# Mutating a nanobody against an ATP-dependent RNA helicase

The target is a sequence from a eukaryotic ATP-dependent RNA helicase: MNDISGKTLAYAIPIVQKLQDMQPKIKRCDGVYALIIVPTRELALQCFEIFSKLTKSFTWIVPGYLIGGEKKKSEKARLRKGVNILICTPGRLLDHLDHTACLTLEKIMFLIIDEADK

Starting nanobody, numbered sequentially along the chain: QVQLVETGGGLVQPGGSLRLSCTASGFTQKILIYTWYRQAPGKQRELVAVIAVATGVENYTDSVRGRFTISRDNTKNMVYLQMNSLKPEDTAVYYCNVNLRSSWGQGTQVTVSS

This is the structural model for those sequences.
């Protein structure tokens, strides 16, 4: 049984529903509307897969992730181009909050901390 | 030097209320997120509430939703936790945090007991 998928859908569906319903349509260059913080890289990738499926028909809504293992320069470039639904592990997010000026959260509407502990 | 100072804890009866405050000082970067955590004896530190500074959007762990309210004062670099309908299981040391950093203050003790 995959309780993580069910818990993720409980917040992911309302997020995507709100974002796709916005007028005028959001743009990826608007930056982050939803920030989802999960404890592990595995959970972040699972969460990203769910959001990718939910946004498949809404191509103007761009999910992305920050989980480490990728060069910071590549992550900064992606953040500068824009990510509307940002899924992160805490340590990598902290690093970007400290060092990446374009990550400002000025339009954030959803803030989810999915604590592993339960 | 970043310093976090939590205040407002105390002893309260079940059903009571407390308001916690936290001052963040010495922080040179922009504060984007405030969180409250708590740690009961013998347990790991757990999330209680989170607020985004720019928009005021907030979220809560399920056990406190509807009873606790996080808020902030951006002009004073302060975050608050209004705690209503307190229960014995809310007994813990409460800690604030900025930008999910690994730096912690001393915390403030909340004890809910008759």
């Amino acid at each position: 049984m995959n309780d993580i998928s069910g818990k993720t859908l409980a917040y992911a569906i309302p997020i995507v529903q709100k974002l796709q319903d916005m007028q005028p349509k959001i743009k990826r260059c608007d930056g982050v509307y939803a920030l989802i913080i999960v404890p592990t890289r595995e959970l972040a990738l699972q969460c990203f897969e769910i959001f990718s499926k939910l946004t498949k028909s809404f191509t103007w809504i761009v999910p992305g992730y920050l989980i480490g293992g990728e060069k910071k320069k590549s992550e900064k470039a992606r953040l500068r181009k824009g990510v509307n639904i940002l899924i992160c592990t805490p340590g990598r997010l902290l690093d970007h909050l400290d060092h990446t000026a374009c990550l400002t959260l000025e339009k954030i509407m959803f803030l989810i901390i999915d604590e592993a502990d339960k | 030097q970043v310093q976090l100072v939590e205040t407002g804890g105390g002893l309260v009866q079940p059903g009571g209320s407390l308001r916690l405050s936290c001052t963040a000082s010495g922080f040179t970067q922009k504060i984007l997120i405030y969180t409250w955590y708590r740690q009961a004896p013998g347990k790991q530190r757990e999330l209680v509430a989170v607020i985004a500074v720019a928009t005021g959007v907030e979220n809560y762990t399920d056990s406190v939703r509807g009873r606790f309210t996080i808020s902030r004062d951006n002009t004073k670099n302060m975050v608050y936790l209004q705690m209503n309908s307190l229960k014995p299981e809310d007994t813990a040391v409460y800690y604030c945090n900025v930008n999910l950093r690994s730096s912690w203050g001393q915390g403030t003790q909340v004890t809910v007991s008759s």

Every structure and every change in binding described here is a computer prediction rather than a measurement.

## 1. T55V and V57I

In the binder's CDR2, Thr55 touches target Lys107 and Ile108 and hydrogen-bonds to the Ile108 backbone, while Val57 rests on target Ile108 and Met109. Is the T55V/V57I variant predicted to bind better than the starting baseline, worse, or the same?

Far worse, and no reliable complex emerges. Valine has threonine's shape without its hydroxyl, so a lost hydrogen bond is plausible, though the bulkier Ile57 could also contribute.

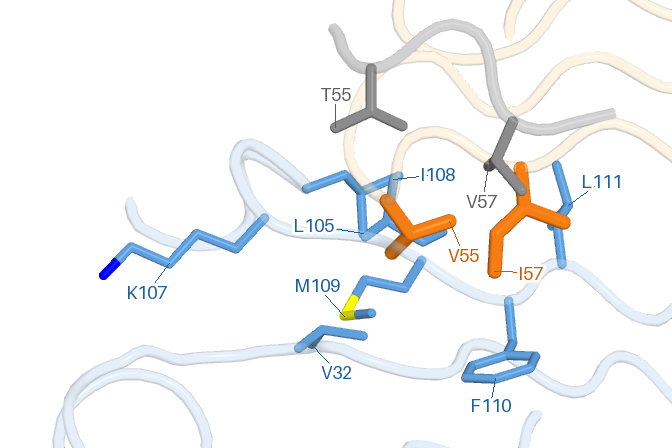
T55V and V57I are overlaid on the baseline pose near target Lys107, Ile108 and Met109, with old side chains gray, new ones orange and target residues blue. Dashes in these pictures mark polar contacts in a single prediction; a bond that most other predictions lack is treated as absent in the text.

## 2. I51N and R101K

Ile51 in CDR2 only grazes target Leu111. Arg101 in CDR3 lies against target Leu94 and forms a salt bridge with Asp98. Is I51N/R101K expected to be a stronger binder than the baseline?

No, much weaker, with no dependable binding position. Lysine keeps the charge but may miss arginine's reach, and asparagine may disturb the nanobody's own hydrophobic packing.

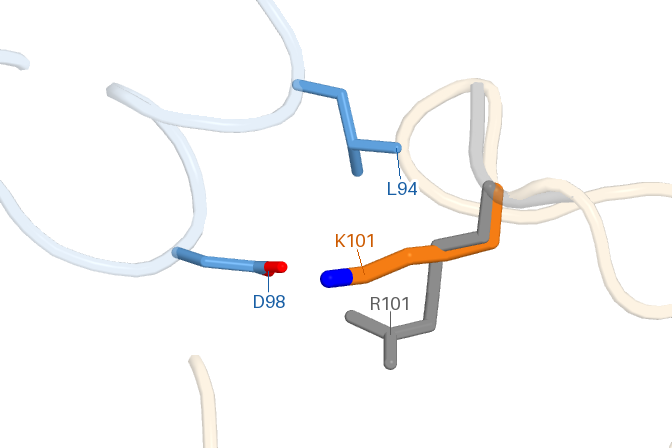
R101K is overlaid on the baseline pose beside target Leu94 and Asp98.

## 3. T35W and T55L

Thr35 in CDR1 brushes target Ile113, and the binder's Thr55 bonds to the backbone of target Ile108. Is it correct to say that T35W/T55L outperforms the baseline in predicted binding?

No, it underperforms by a wide margin and cannot be placed with confidence. Tryptophan may be too large for the space, and leucine removes the hydroxyl at position 55.

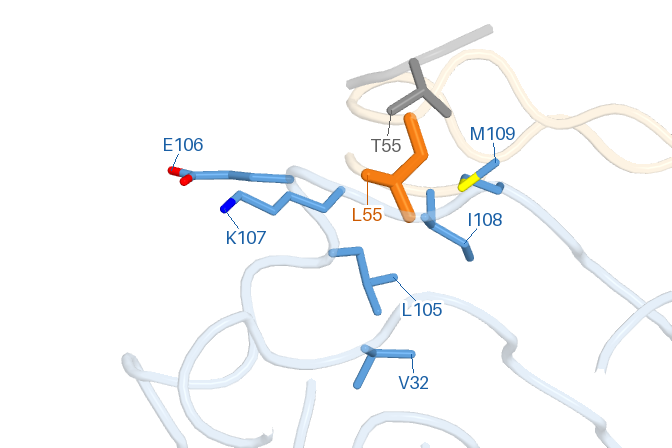
T55L is overlaid on the baseline pose along target Leu105 to Met109.

## 4. A54I and V57G

In CDR2, Ala54 touches target Glu106, and Val57 covers target Ile108 and Met109. Is the A54I/V57G variant predicted to be worse at binding than the baseline?

Yes, far worse, leaving no trustworthy contacts to inspect. Glycine gives up a hydrophobic side chain and may loosen the loop, while isoleucine may crowd the target's glutamate.

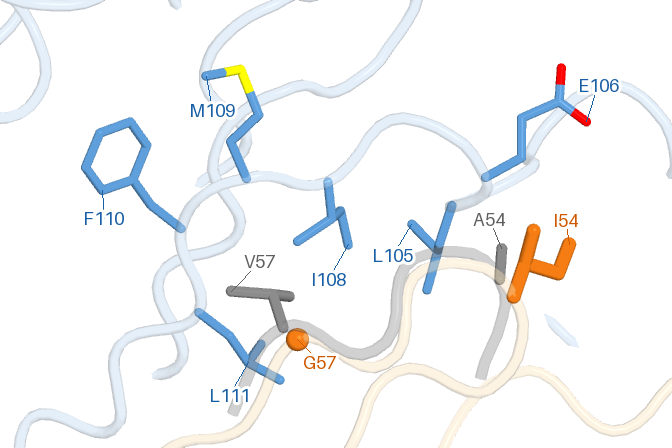
A54I and V57G are shown with target Glu106, Ile108 and Met109.

## 5. A52L, N59Y and L100Y

In CDR2, Ala52 meets target Ile108 and Asn59 hydrogen-bonds to the backbone of target Leu111. Leu100 in CDR3 touches target Leu93. After A52L, N59Y and L100Y, does predicted binding go down?

Yes, it falls steeply, and the docking becomes uncertain. All three side chains grow, so crowding is a reasonable guess, as is loss of the Asn59 bond. No single mutation can be blamed.

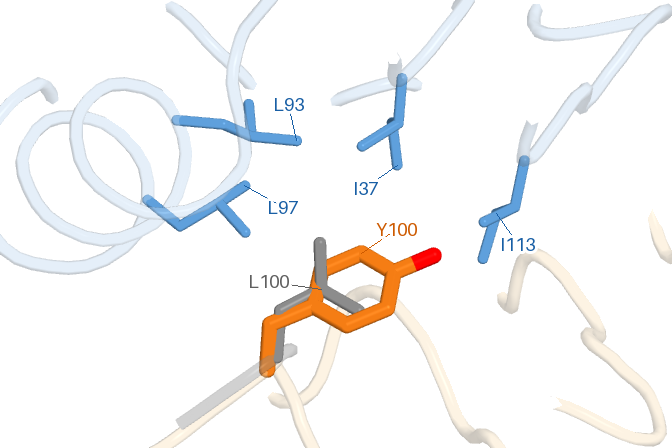
L100Y is overlaid on the baseline pose among target Ile37, Leu93, Leu97 and Ile113.

## 6. Q29R and L32I

In CDR1, Gln29 touches target Asp98 and bonds to its backbone, while Leu32 skims target Leu97 and Leu103 to Leu105. Is the modelled binding of Q29R/L32I better than the baseline's, worse, or the same?

About the same, so the starting design stays. Arg29 still touches target Asp98 but lacks the hydrogen bond, and Ile32 sits more firmly on target Leu97 and Leu105. The loss and gain may cancel.

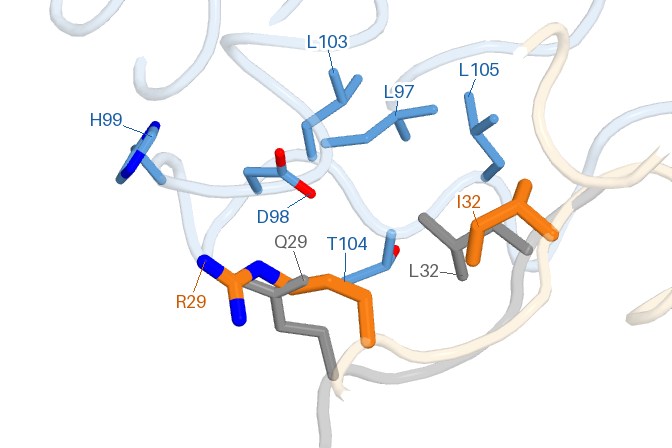
Q29R and L32I are shown with target Leu97, Asp98 and Leu105.

## 7. I33V, V57F and R101K

Ile33 in CDR1 leans on target Leu105. The binder's Val57 touches target Ile108 and Met109, and its Arg101 pairs with target Asp98. Is I33V/V57F/R101K a stronger predicted binder than the baseline?

No, far weaker, with no convincing complex. The phenylalanine ring may not fit at position 57. R101K also appears in variant 2, which casts suspicion on it without isolating its effect.

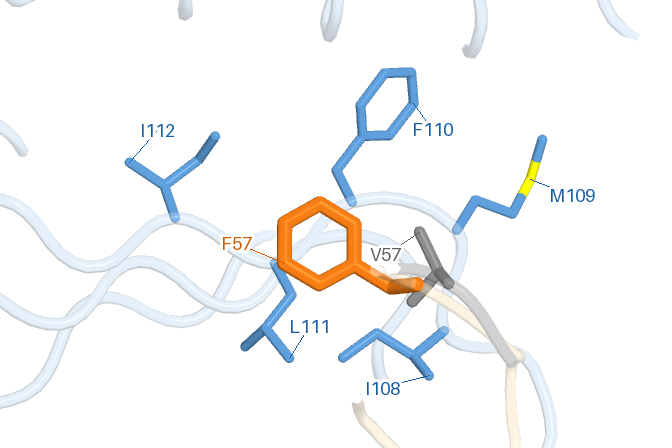
V57F is overlaid on the baseline pose along target Ile108 to Ile112.

## 8. Q29K and I33L

In CDR1, Gln29 bonds to the backbone of target Asp98, and Ile33 contacts target Leu105. Does the Q29K/I33L variant outperform the baseline in computed binding?

It does, and it becomes the baseline. Lys29 lies against target Asp98, and Leu33 reaches target Leu111 as well as Leu105. A positive charge near the aspartate may help, as may leucine's different branching, but their shares cannot be separated.

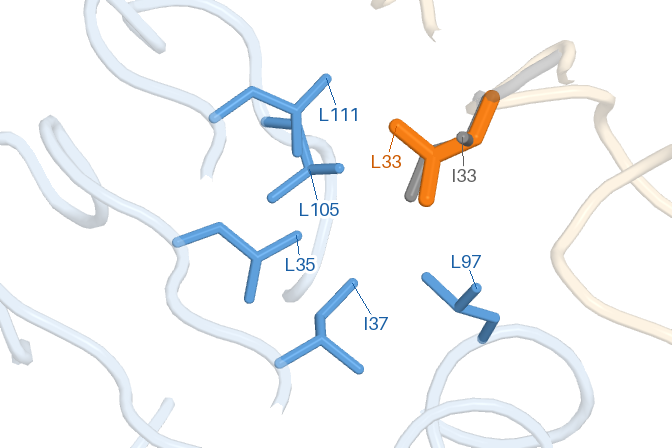
I33L is shown with target Leu35, Ile37, Leu97, Leu105 and Leu111.

## 9. T55Y and N99Y

The binder's Thr55 holds the target loop at Lys107 and Ile108, and Asn99 in CDR3 touches target Leu97. Is T55Y/N99Y expected to bind worse than the baseline?

Yes, much worse, and its placement is unreliable. Two compact polar residues become large aromatic ones, and either site may lack room for a ring.

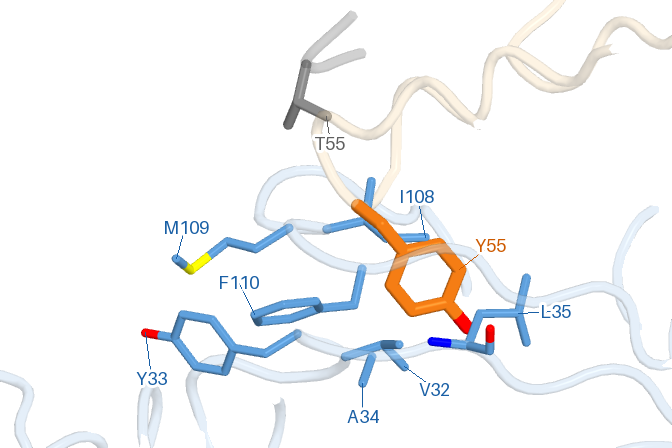
T55Y is overlaid on the baseline pose near target Val32 to Leu35 and Ile108 to Phe110.

## 10. K29E and A52Y

The binder's Lys29 contacts target Asp98, while its Ala52 now only brushes target Ile108 and Leu111. Does predicted binding drop after K29E and A52Y?

Yes, sharply, and no well-defined complex results. Glutamate would put a negative charge beside the target's aspartate, and tyrosine may overfill the space alanine occupies.

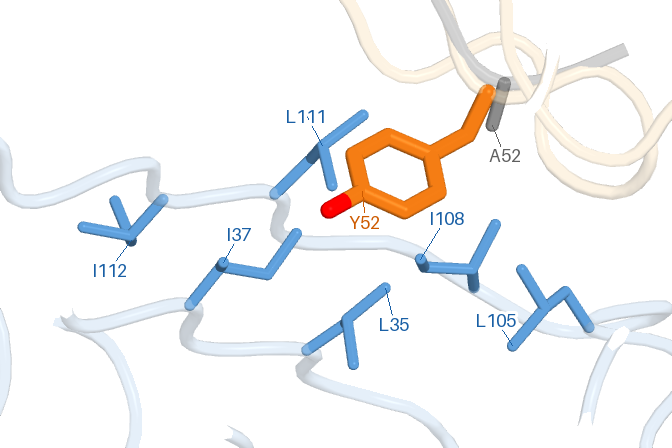
A52Y is overlaid on the baseline pose near target Leu105, Ile108 and Leu111.

## 11. K29G and V57A

Lys29 in CDR1 touches target Asp98, and Val57 in CDR2 spans target Ile108 and Met109. Is K29G/V57A predicted to bind better than the baseline, worse, or the same?

Worse. Gly29 has no lasting contact with the target, and Ala57 keeps target Met109 but loses Ile108. Both mutations trim away contact surface, which probably explains the decline.

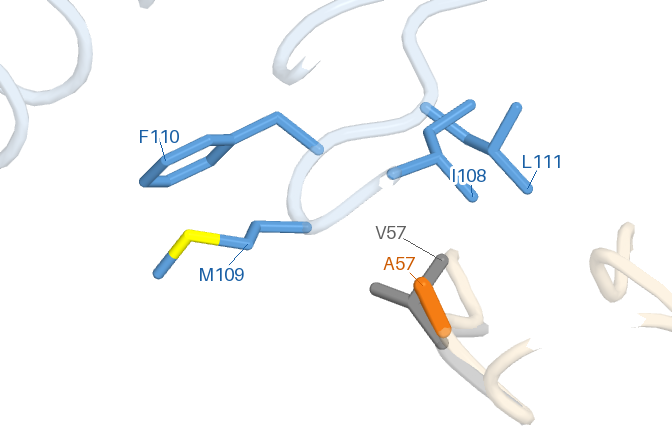
V57A is shown beside target Ile108 to Leu111.

## 12. L33I and N99L

The binder's Leu33 sits against target Leu105 and Leu111, and its Asn99 against target Leu97. Is L33I/N99L modelled as a stronger binder than the baseline?

No, far weaker. Ile33 keeps both contacts, whereas Leu99 touches target Ile37 instead of Leu97. That makes position 99 the likelier cause, although the contacts alone do not explain so large a drop.

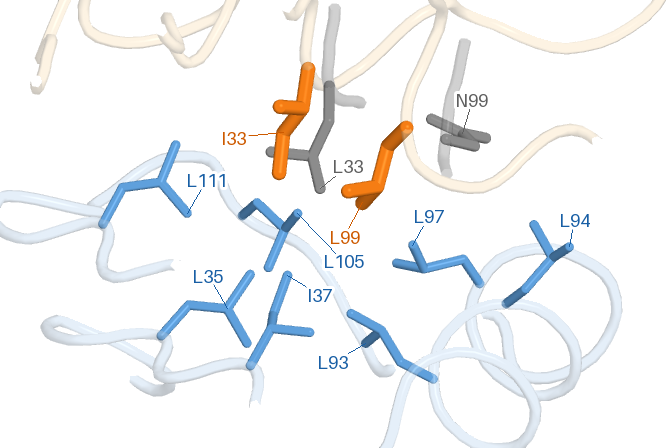
L33I and N99L are shown with target Ile37, Leu97, Leu105 and Leu111.

## 13. L32Q and A52N

Leu32 in CDR1 now rests on target Leu97 and Leu105, and Ala52 in CDR2 grazes target Ile108 and Leu111. Is it fair to say that L32Q/A52N outperforms the baseline in predicted binding?

No, it is on par, and neither mutation is kept. Both new residues hydrogen-bond to the backbone of target Leu105, and Asn52 presses on target Ile108. The binder also gains a bond from Lys29 to the target's Asp98 backbone and contacts with target Phe110 and Pro90. However, position 32 loses target Leu97 and Leu33 loses target Leu111. Those losses, with the cost of burying polar groups, may offset the gains.

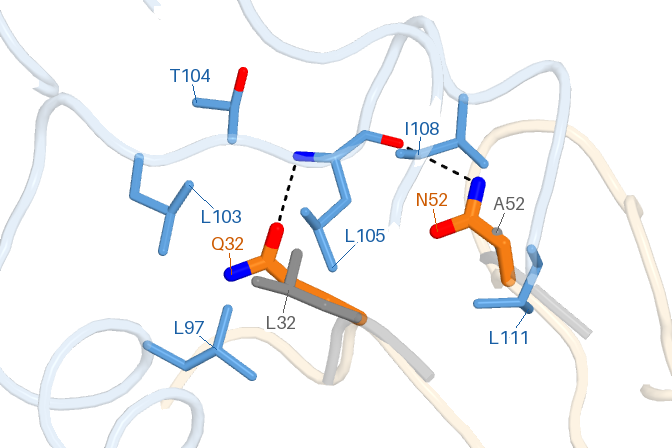
L32Q and A52N are shown with target Leu97, Leu105, Ile108 and Leu111.

## 14. L32Y, A52Q and N59V

The binder's Leu32 touches target Leu97 and Leu105, its Ala52 skims target Ile108 and Leu111, and its Asn59 bonds to the Leu111 backbone. Is L32Y/A52Q/N59V predicted to bind worse than the baseline?

Yes, far worse, and the nanobody docks differently. Tyr32 has no stable contact, Gln52 brushes target Leu9, and Val59 lies on target Gly6, Leu9 and Ala10. Losing the Asn59 amide or crowding position 52 may undo the original arrangement.

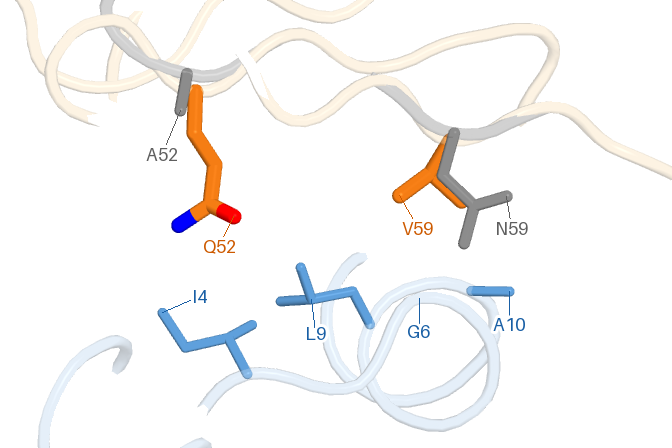
N59V and A52Q are shown near target Ile4, Gly6, Leu9 and Ala10, with the baseline overlaid on the variant's pose.

## 15. L32Y and N99D

Leu32 in CDR1 contacts target Leu97 and Leu105, and Asn99 in CDR3 shares that Leu97. After L32Y and N99D, does computed binding go down?

No, it goes up, and this variant becomes the baseline. Both new residues keep their predecessors' partners, and the binder's Leu100 gains target Pro90. Aspartate preserves asparagine's shape and may let CDR3 settle a little differently, but the contacts do not reveal which mutation helps. Tyr32 now seems an unlikely sole cause of the drop in variant 14.

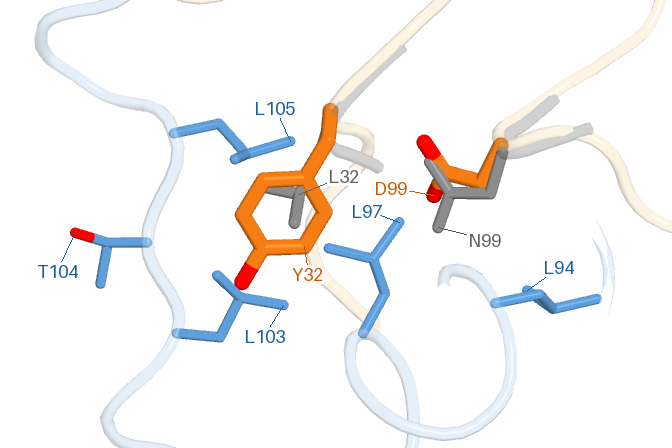
L32Y and N99D are shown with target Leu94, Leu97 and Leu105.

## 16. V57L and D99R

In this baseline, the binder's Val57 lies along target Ile108 to Leu111, and its Asp99 touches target Leu97. Is V57L/D99R expected to bind better, worse, or the same?

Far worse, and the nanobody shifts. Leu57 retains only target Met109 and Leu111, while Arg99 bonds to the backbone of target Leu97 and touches Asp98. The binder's Tyr32 trades target Leu97 for Thr104 and Glu106, and its Tyr37 reaches target Pro90. Its Thr55 loses both target Lys107 and the Ile108 hydrogen bond, suggesting that the larger side chains unseat CDR2.

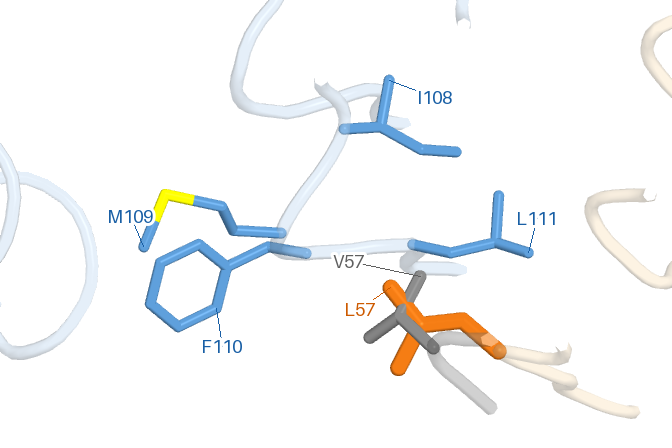
V57L is shown with target Ile108, Met109, Phe110 and Leu111.

## 17. K29R, Y32D and L100F

The binder's Lys29 now forms a salt bridge with target Asp98 and bonds to its backbone. Tyr32 in CDR1 touches target Leu97 and Leu105, and Leu100 in CDR3 touches target Ile37 and Pro90. Is K29R/Y32D/L100F a stronger predicted binder than the baseline?

Yes, stronger, and all three mutations carry forward. Arg29 keeps the salt bridge, lies against target Leu97 and Asp98, and moves the backbone bond to Leu97. Asp32 retains both leucine contacts. Phe100 adds target Leu93 and Ile113, so its ring plausibly fills this hydrophobic patch more completely, though its contribution is not isolated.

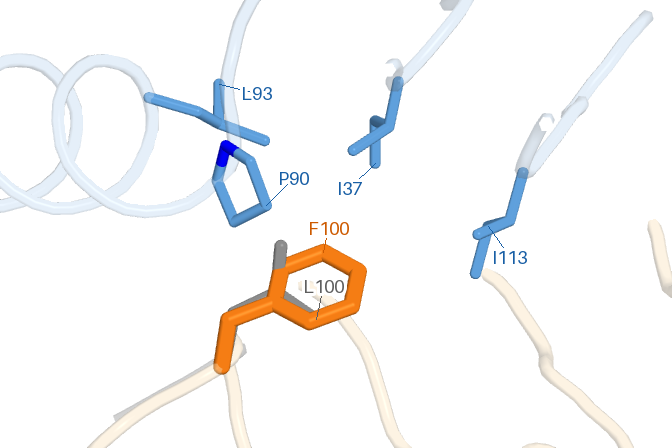
L100F is shown among target Ile37, Pro90, Leu93 and Ile113.

## 18. A54L and T55D

In CDR2, Ala54 meets target Glu106, while Thr55 touches target Lys107 and Ile108 and bonds to the latter's backbone. Does A54L/T55D outperform the baseline in modelled binding?

No, it underperforms severely, with no credible docking. Aspartate may bury a charge and cannot donate a hydrogen bond as threonine's hydroxyl can. Leucine may also be too bulky at position 54.

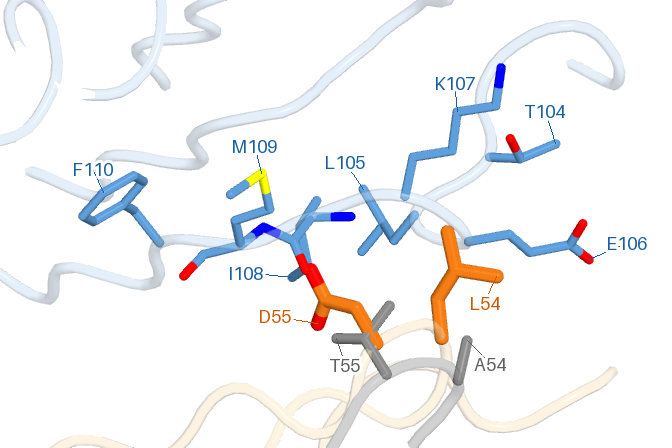
A54L and T55D are overlaid on the baseline pose near target Glu106, Lys107 and Ile108.

## What this target wants from a binder

Variant 17 is the best design, with a confidently modelled interface and far better predicted binding than the start. It carries Q29R, L32D, I33L, N99D and L100F.

Final sequence: QVQLVETGGGLVQPGGSLRLSCTASGFTRKIDLYTWYRQAPGKQRELVAVIAVATGVENYTDSVRGRFTISRDNTKNMVYLQMNSLKPEDTAVYYCNVDFRSSWGQGTQVTVSS

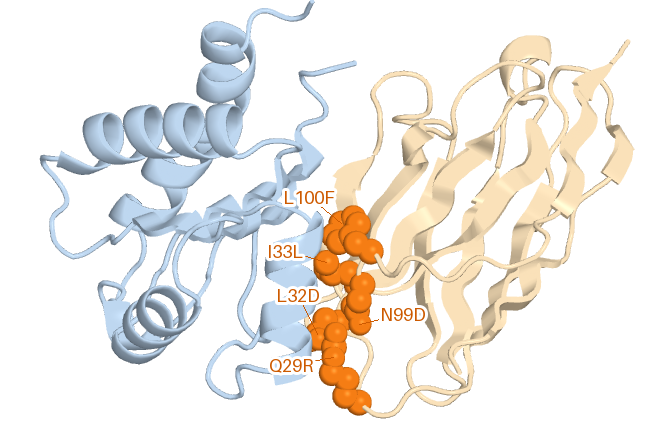
The whole final complex is shown with the target pale blue, the binder pale orange and side chains that differ from the start as orange spheres.

The predictions favor a hydrophobic center. The binder's Phe100 covers target Ile37, Pro90, Leu93 and Ile113, its Leu33 meets target Leu105 and Leu111, and its Leu47 and Val50 flank target Ile113. Beside this center they favor positive side chains, with the binder's Arg29 and Arg101 both forming salt bridges to target Asp98.

Along target Glu106 to Leu111, they favor a compact CDR2: alanines at 52 and 54, valine at 57, and Thr55 and Asn59 bonding to the target backbone. Every variant that alters binder position 54, 55, 57 or 59 loses predicted binding. Position 52 also tolerates asparagine, position 99 does best with asparagine or aspartate, and position 32 accepts widely different side chains.

Because the mutations always come in groups, these preferences remain inferences. Within that limit, the predictions favor avoiding bulk at binder positions 52, 54 and 99, glutamate or glycine at 29, lysine at 101, and any replacement of Thr55, Val57 or Asn59.